# Minibinder variants against a YopX protein domain-containing protein

The target was the YopX protein domain-containing protein from Trichococcus collinsii.

Target sequence: MAYWHESKVMTLVDTIEFSEGGIRVSDGCAHTGWAGTDCTLRQYAELKDSHGKEIYEGAILEAVFELFDDELKTIMDAGVVVFKNCGFQVKTFDNHNETLYEWSWLSEELKVIGNIYENPELLPGAAE

Starting binder sequence: QKIVGPVRIKEIKDKGNFLKLEAGYDKDDNIIADFEGKADDQVLVGTLVIDPDGKIIEKVYEAVNMTEKEVAKDLLVIEKLARELLQ

In silico complex, binder last:
Amino acid sequence: MAYWHESKVMTLVDTIEFSEGGIRVSDGCAHTGWAGTDCTLRQYAELKDSHGKEIYEGAILEAVFELFDDELKTIMDAGVVVFKNCGFQVKTFDNHNETLYEWSWLSEELKVIGNIYENPELLPGAAE
Amino acid sequence: QKIVGPVRIKEIKDKGNFLKLEAGYDKDDNIIADFEGKADDQVLVGTLVIDPDGKIIEKVYEAVNMTEKEVAKDLLVIEKLARELLQ
Repeated sequence: MAYWHESKVMTLVDTIEFSEGGIRVSDGCAHTGWAGTDCTLRQYAELKDSHGKEIYEGAILEAVFELFDDELKTIMDAGVVVFKNCGFQVKTFDNHNETLYEWSWLSEELKVIGNIYENPELLPGAAE
Repeated sequence: QKIVGPVRIKEIKDKGNFLKLEAGYDKDDNIIADFEGKADDQVLVGTLVIDPDGKIIEKVYEAVNMTEKEVAKDLLVIEKLARELLQ
């Protein structure tokens, strides 16, 4: 998936060409250009949220964790999907790094609520 | 309280970080999970007793340099790992 900076649209990627000059991206339609300059590539994390939505790099996730002890306790957390240290992580809004697979494995509910390219208003400190 | 059958052991180490988990069943088919984990300056060590429905019916642990949210998530990790180890 690619976010095109000038047009501000999100498209599926059709082709990627690797060269010494950089990475050339096309959506097979109106968009073609250089990764980093003309678009941002969003890698698929090979995981879906609780509603079947595919999770890409830059996704903003909201998660519910339930601990069943004396009573059912609910823990809410949110963060941004990043690719770091050869794996997908969630950078939580309180600035901790956790693995995306841990969030998928542990959460009772995992929801893509947006992404950092289209929904910067969802990030902490944005126009409070 | 006491494991009455085979004990299963899982140990993971990575550059000074580690997790040791020992798990088994008690006489009532509850899971008894003994754990010790270290990640950087964070430590979590203790015991969980988990009933067949997945409820933690007993927890005794010590946590160092961890928030309540982090502890809760790690207790969930321990419960799931113990269940997988005993499958």

All structures and binding effects described here were computed, not measured in experiments.

## 1. I56R+K73N+L81W

The modeled complex suggested that I56R+K73N+L81W left binding about unchanged from the starting design, which remained the lead. The binder adopted a different pose, in which R56 lost the loop's contacts with target L67, F68 and D69. On the helix, N73 traded salt bridges with target D77 and E98 for a hydrogen bond to the E66 backbone, and W81 moved from target W105 to target K73.

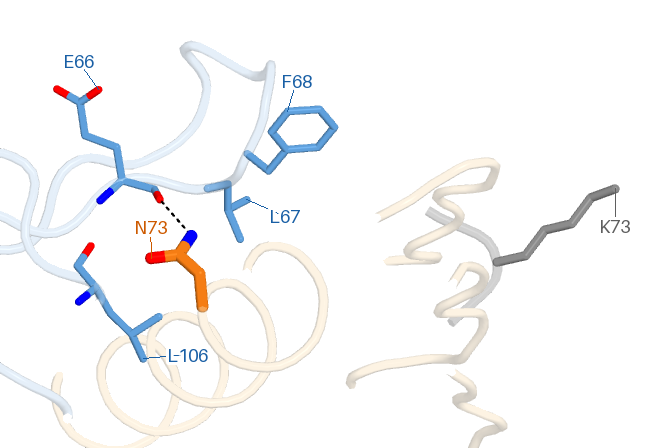
K73N with target E66, L67, F68 and L106, the old binder overlaid on the new pose (old side chain gray, new orange, target blue). In every panel, a dashed line is a polar contact in that particular model; only those that persist from model to model count as bonds in the text.

## 2. E70R

E70R greatly improved predicted binding and became the current lead. The helix glutamate had only grazed target H96, whereas arginine formed salt bridges with target E98 and E102. Reversing the charge beside this acidic patch probably explained the gain, which came despite binder K69 losing its salt bridge with target D94.

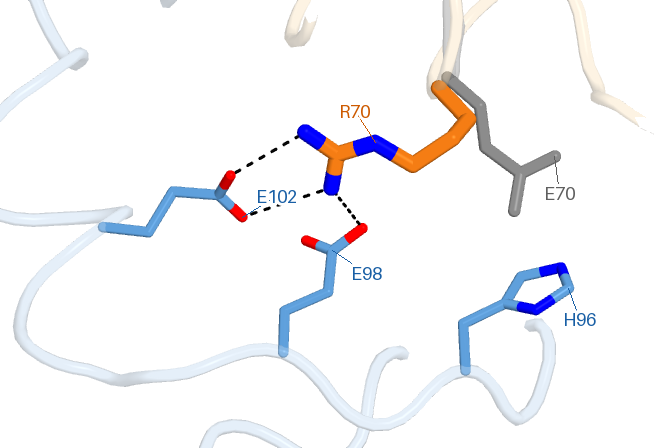
E70R with target H96, E98 and E102.

## 3. A72Q

Against the current lead, A72Q was predicted to bind more weakly and was dropped. Glutamine kept this helix position's contact with target I75 and added L67, but binder R70 lost its salt bridge with target E102. A long polar side chain may have fitted poorly between these hydrophobic residues.

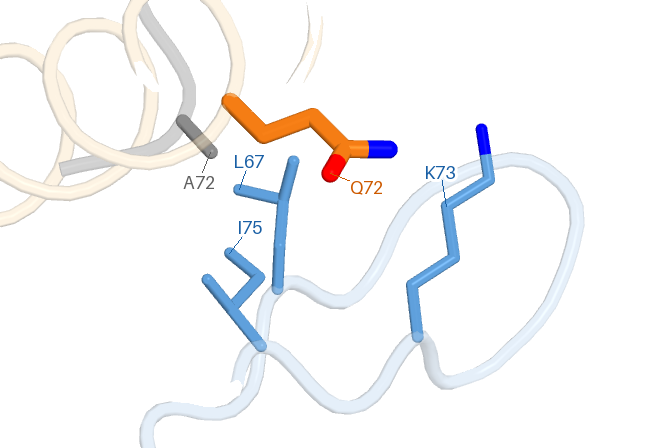
A72Q with target L67, K73 and I75.

## 4. K2P

After K2P, predicted affinity was about the same, and the lead was retained. Neither lysine nor proline at this N-terminal loop position made a stable contact with the target.

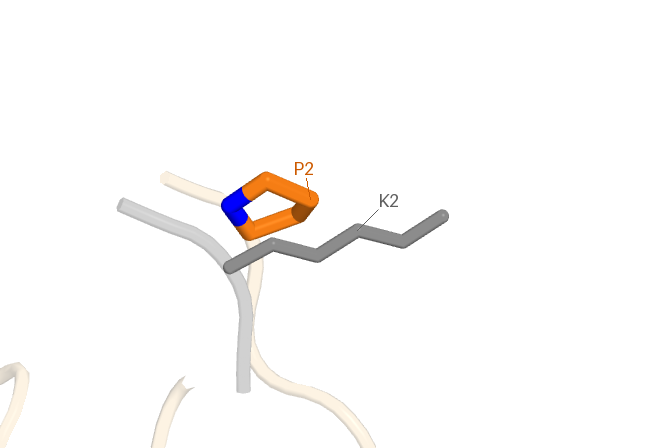
K2P, with no target residue near enough to show.

## 5. G37K+V71I+A72V

G37K+V71I+A72V looked like a large improvement in the model, and all three mutations were carried forward. Binder positions 37 and 71 had no lasting target contact before or after. V72 reached target L67 as well as I75, plausibly suiting them as a compact hydrophobic residue. Salt bridges also appeared from binder K55 to target D70 and from binder E68 to target K73. No mutation could be credited individually.

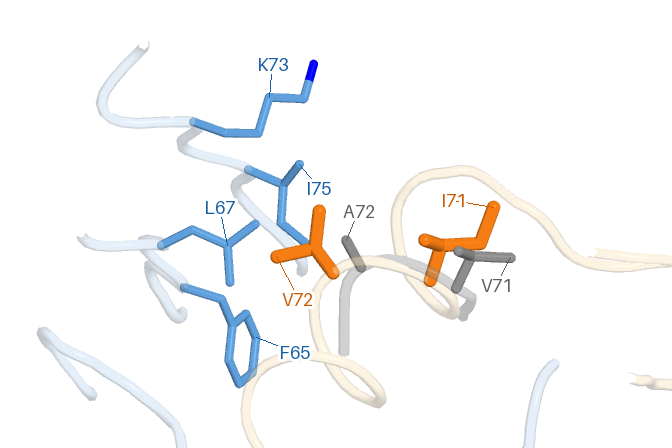
A72V and V71I with target F65, L67, K73 and I75.

## 6. K69M

Modeling indicated that K69M loosened binding sharply relative to the current lead, so it was rejected. Methionine still lay against target I75 and D77, but lacked lysine's salt bridge with D77 and hydrogen bond to the target M76 backbone. This helix position therefore appeared to need the charged amine as well as the aliphatic stem.

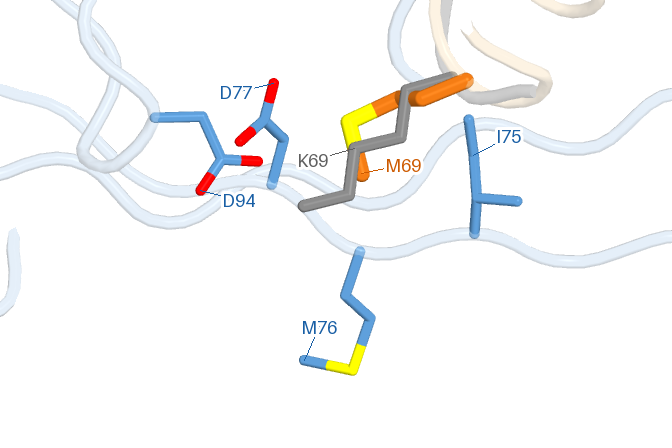
K69M with target I75, M76, D77 and D94.

## 7. K55Y

K55Y greatly worsened predicted binding and was discarded. The loop lysine had rested along target F68, D69 and D70, pairing with D70. The variant bound in another pose, with tyrosine against target N97. Losing a positive charge beside the target's acidic loop may have undermined the original arrangement.

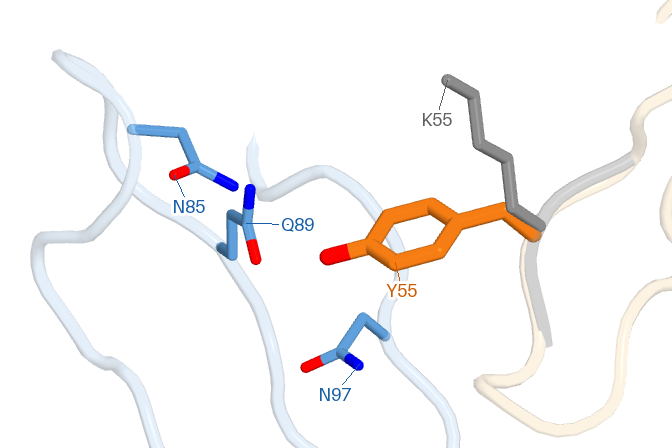
K55Y with target N85, Q89 and N97, the old binder overlaid on the new pose.

## 8. K80W

Compared with the current lead, K80W was much weaker in the prediction and was not kept. Tryptophan retained the helix's contacts with target W105 and L106 and added Y101, but binder K55 lost its salt bridge with target D70. The bulky ring may have shifted the binder at the expense of other contacts.

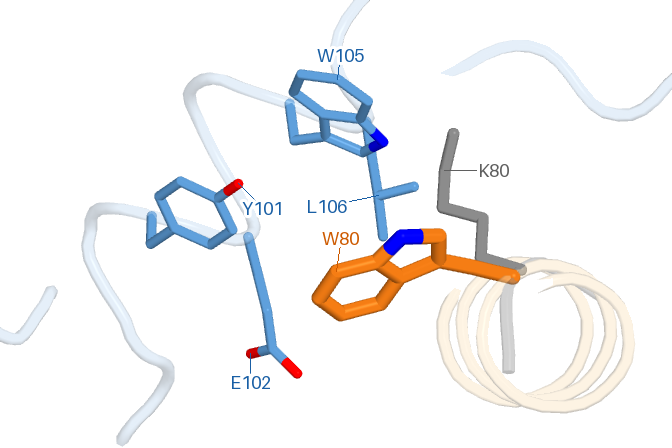
K80W with target Y101, E102, W105 and L106, the old binder overlaid on the new pose.

## 9. E68I

With E68I, computed affinity was essentially unchanged, and the lead stood. The helix glutamate had formed a salt bridge with target K73, whereas isoleucine only brushed target K73 and I75. That ion pair apparently contributed little.

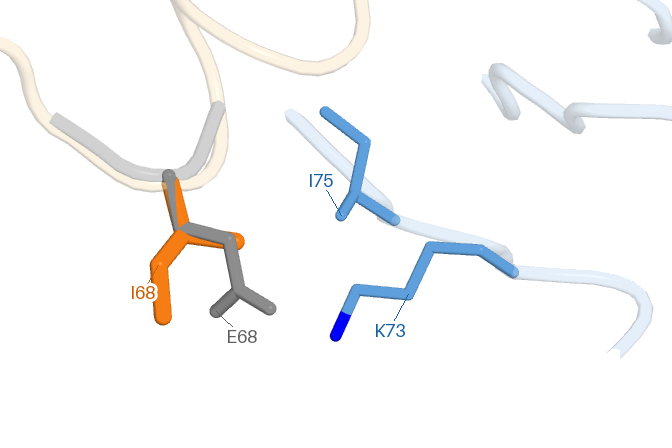
E68I with target K73 and I75.

## 10. I56V+K69H+L75D

I56V+K69H+L75D appeared to be a large step backward in predicted binding and was rejected. In an altered pose, binder V56 lost the backbone hydrogen bond with target F68, and binder D75 lost leucine's contact with target L67. H69 left target I75, M76 and D77 for H96. Losing lysine there was consistent with the K69M result, although the three effects could not be separated.

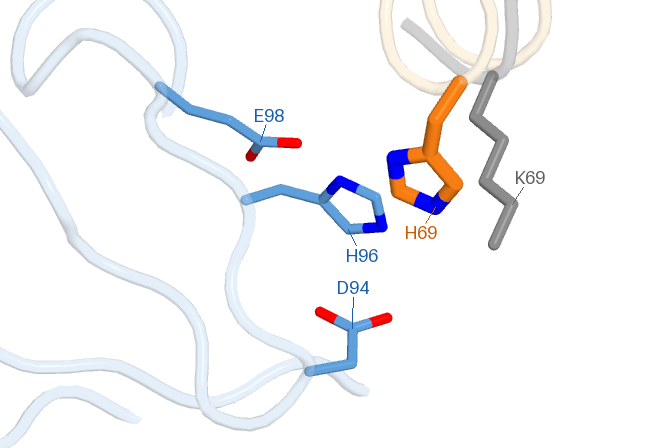
K69H with target D94, H96 and E98, the old binder overlaid on the new pose.

## 11. K59S

The model suggested that K59S weakened binding, so the current lead was kept. From its strand, lysine had formed salt bridges with target D69 and E71, while serine offered only a hydrogen bond to D69. Binder K55 also lost contact with target D69 and D70. The acidic loop seemed to favor a long, positive partner.

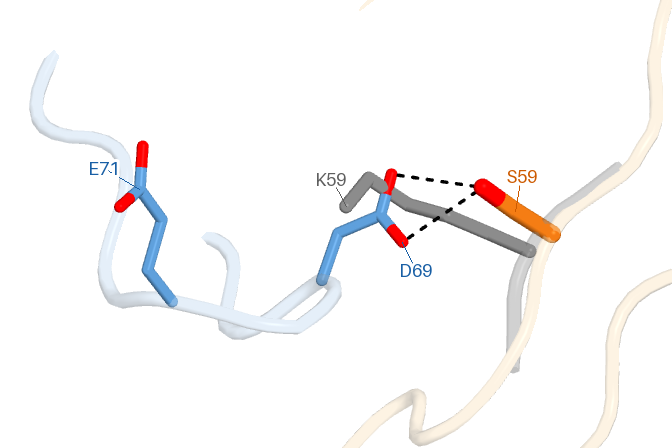
K59S with target D69 and E71.

## 12. D53S+L76V+L81I

D53S+L76V+L81I markedly worsened predicted binding and was dropped. Binder position 53 still only skimmed target F68, and I81 still met target W105. V76 kept target L67 but no longer reached F65 or L106. The shorter side chain was a plausible cause, though it was not tested alone.

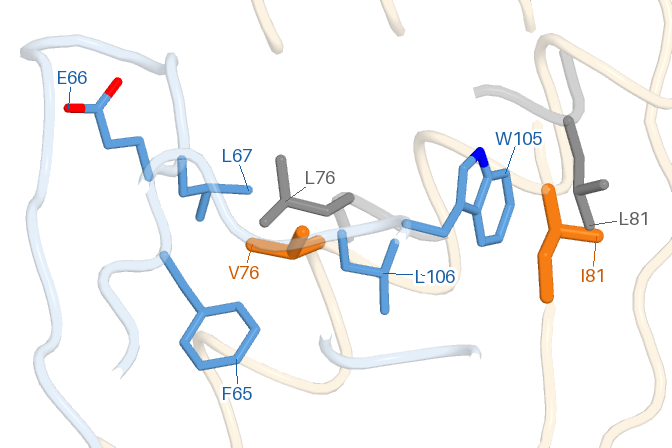
L76V and L81I with target F65, E66, L67, W105 and L106.

## 13. K80M

Relative to the current lead, K80M gave weaker predicted binding and was not adopted. Methionine touched target W105 and L106 just as lysine had, so the contacts did not explain the decline. Together with K80W, it hinted that positive charge mattered here.

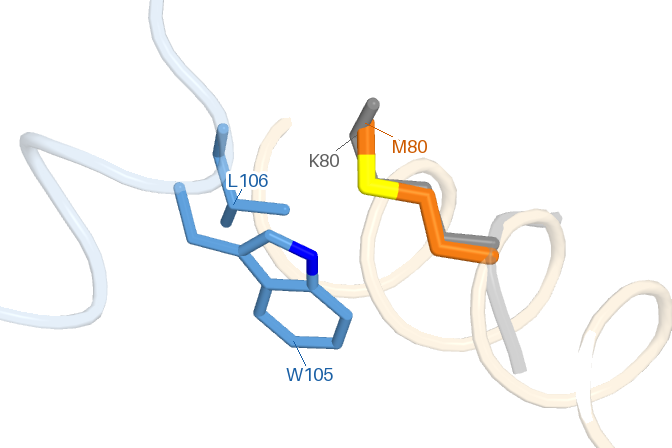
K80M with target W105 and L106.

## 14. K55M+K80E+E84D

After K55M+K80E+E84D, predicted affinity was far lower, and the variant was discarded. Of the target's loop residues, binder M55 retained only D69, losing the D70 salt bridge. On the helix, E80 lost target L106, while V77, L81 and the shortened D84 all lost touch with target W105. Removing both lysines may have been costly, as their single mutations suggested.

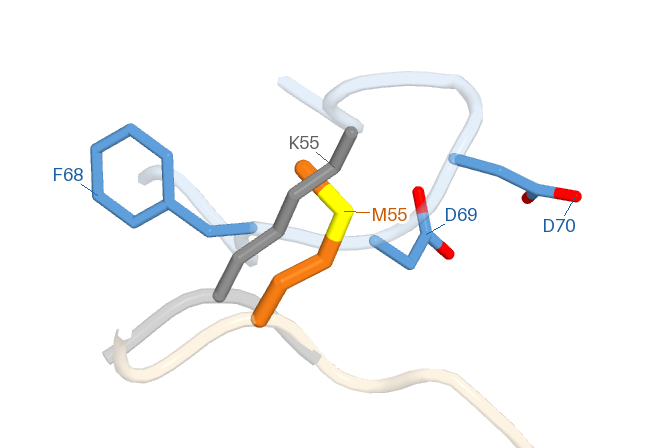
K55M with target F68, D69 and D70.

## 15. L75Y

L75Y looked like a setback in the model and was not retained. Tyrosine contacted target L67 as the helix leucine had, but binder K55 and E68 drew back from target D70 and K73, respectively. The larger ring may have disturbed the fit.

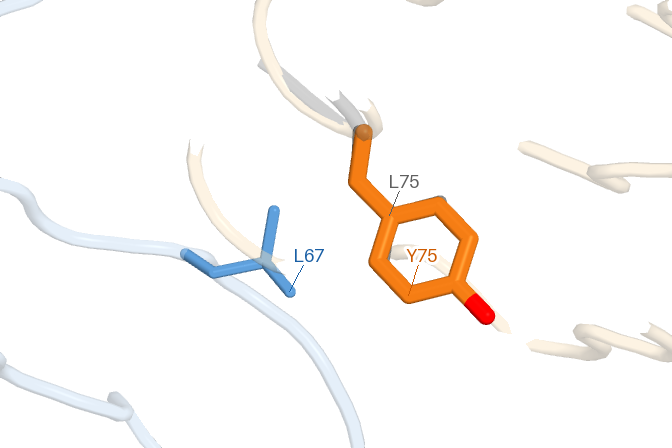
L75Y with target L67.

## 16. L76D

The prediction indicated that L76D greatly loosened binding, and the lead was unchanged. Leucine had nestled among target F65, L67 and L106, where a carboxylate would probably be unfavorable. The variant could not be placed reliably on the target, so its contacts remained uncertain.

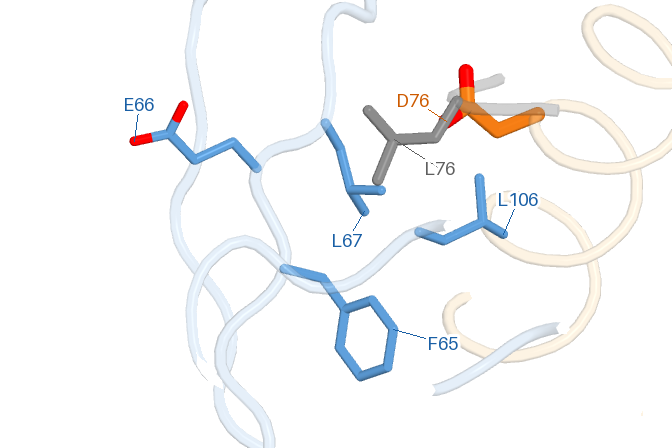
L76D with target F65, E66, L67 and L106.

## 17. G54L

G54L worsened predicted binding and was rejected. The loop glycine had lightly touched target F68, whereas leucine made no persistent contact, and neighboring binder K55 lost its salt bridge with target D70. Glycine may have allowed a backbone shape that positioned this lysine.

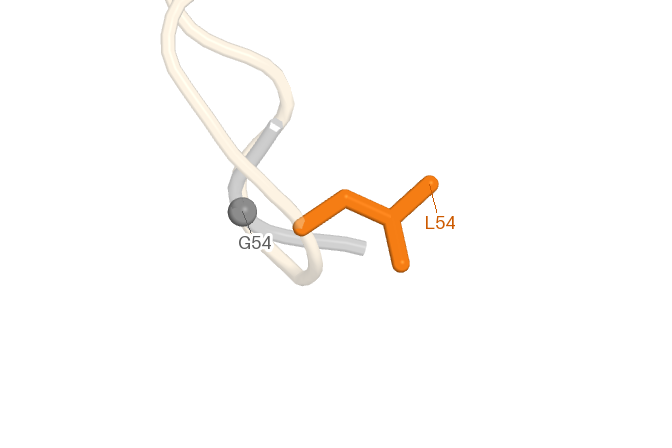
G54L, with no target residue near enough to show.

## Final design and target preferences

The best design was variant 5, which carried G37K+E70R+V71I+A72V. It was predicted to bind far better than the starting design, with a confidently modeled interface.

Final binder sequence: QKIVGPVRIKEIKDKGNFLKLEAGYDKDDNIIADFEKKADDQVLVGTLVIDPDGKIIEKVYEAVNMTEKRIVKDLLVIEKLARELLQ

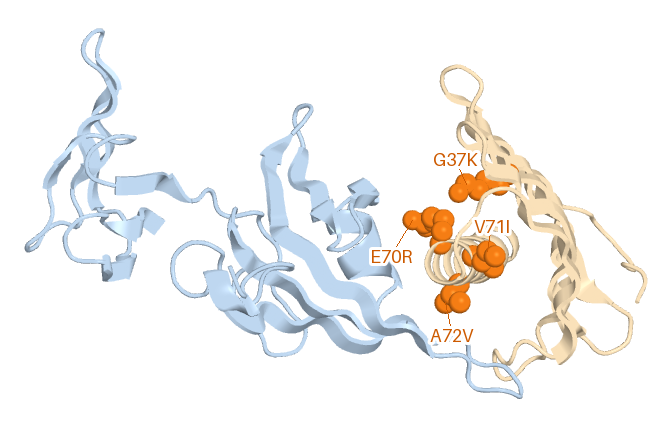
The final complex, with the target pale blue, the binder pale orange and side chains that differ from the start as orange spheres.

The predictions favored positive side chains facing the target's acidic groups. Binder R70, paired with target E98 and E102, gave the only large gain traced to a single mutation. Lysine was preferred at binder 69 for target D77, and at 55 and 59 for the target's D69 to E71 loop. Binder K73 also paired with target D77 and E98, although it was never changed alone.

The favored hydrophobic contacts were aliphatic and moderate in size: binder V72 against target L67 and I75, L75 against L67, and L76 among F65, L67 and L106. Binder V77, K80 and L81 covered target W105, with lysine preferred at 80. In the binder loop, I56 supplied a backbone hydrogen bond to target F68, and glycine was favored at 54.

Binder positions 2 and 68 tolerated the mutations tried. The predictions argued against replacing lysine at binder 55, 59, 69 or 80, adding aromatic bulk at 75, or placing glutamine at 72 or aspartate at 76.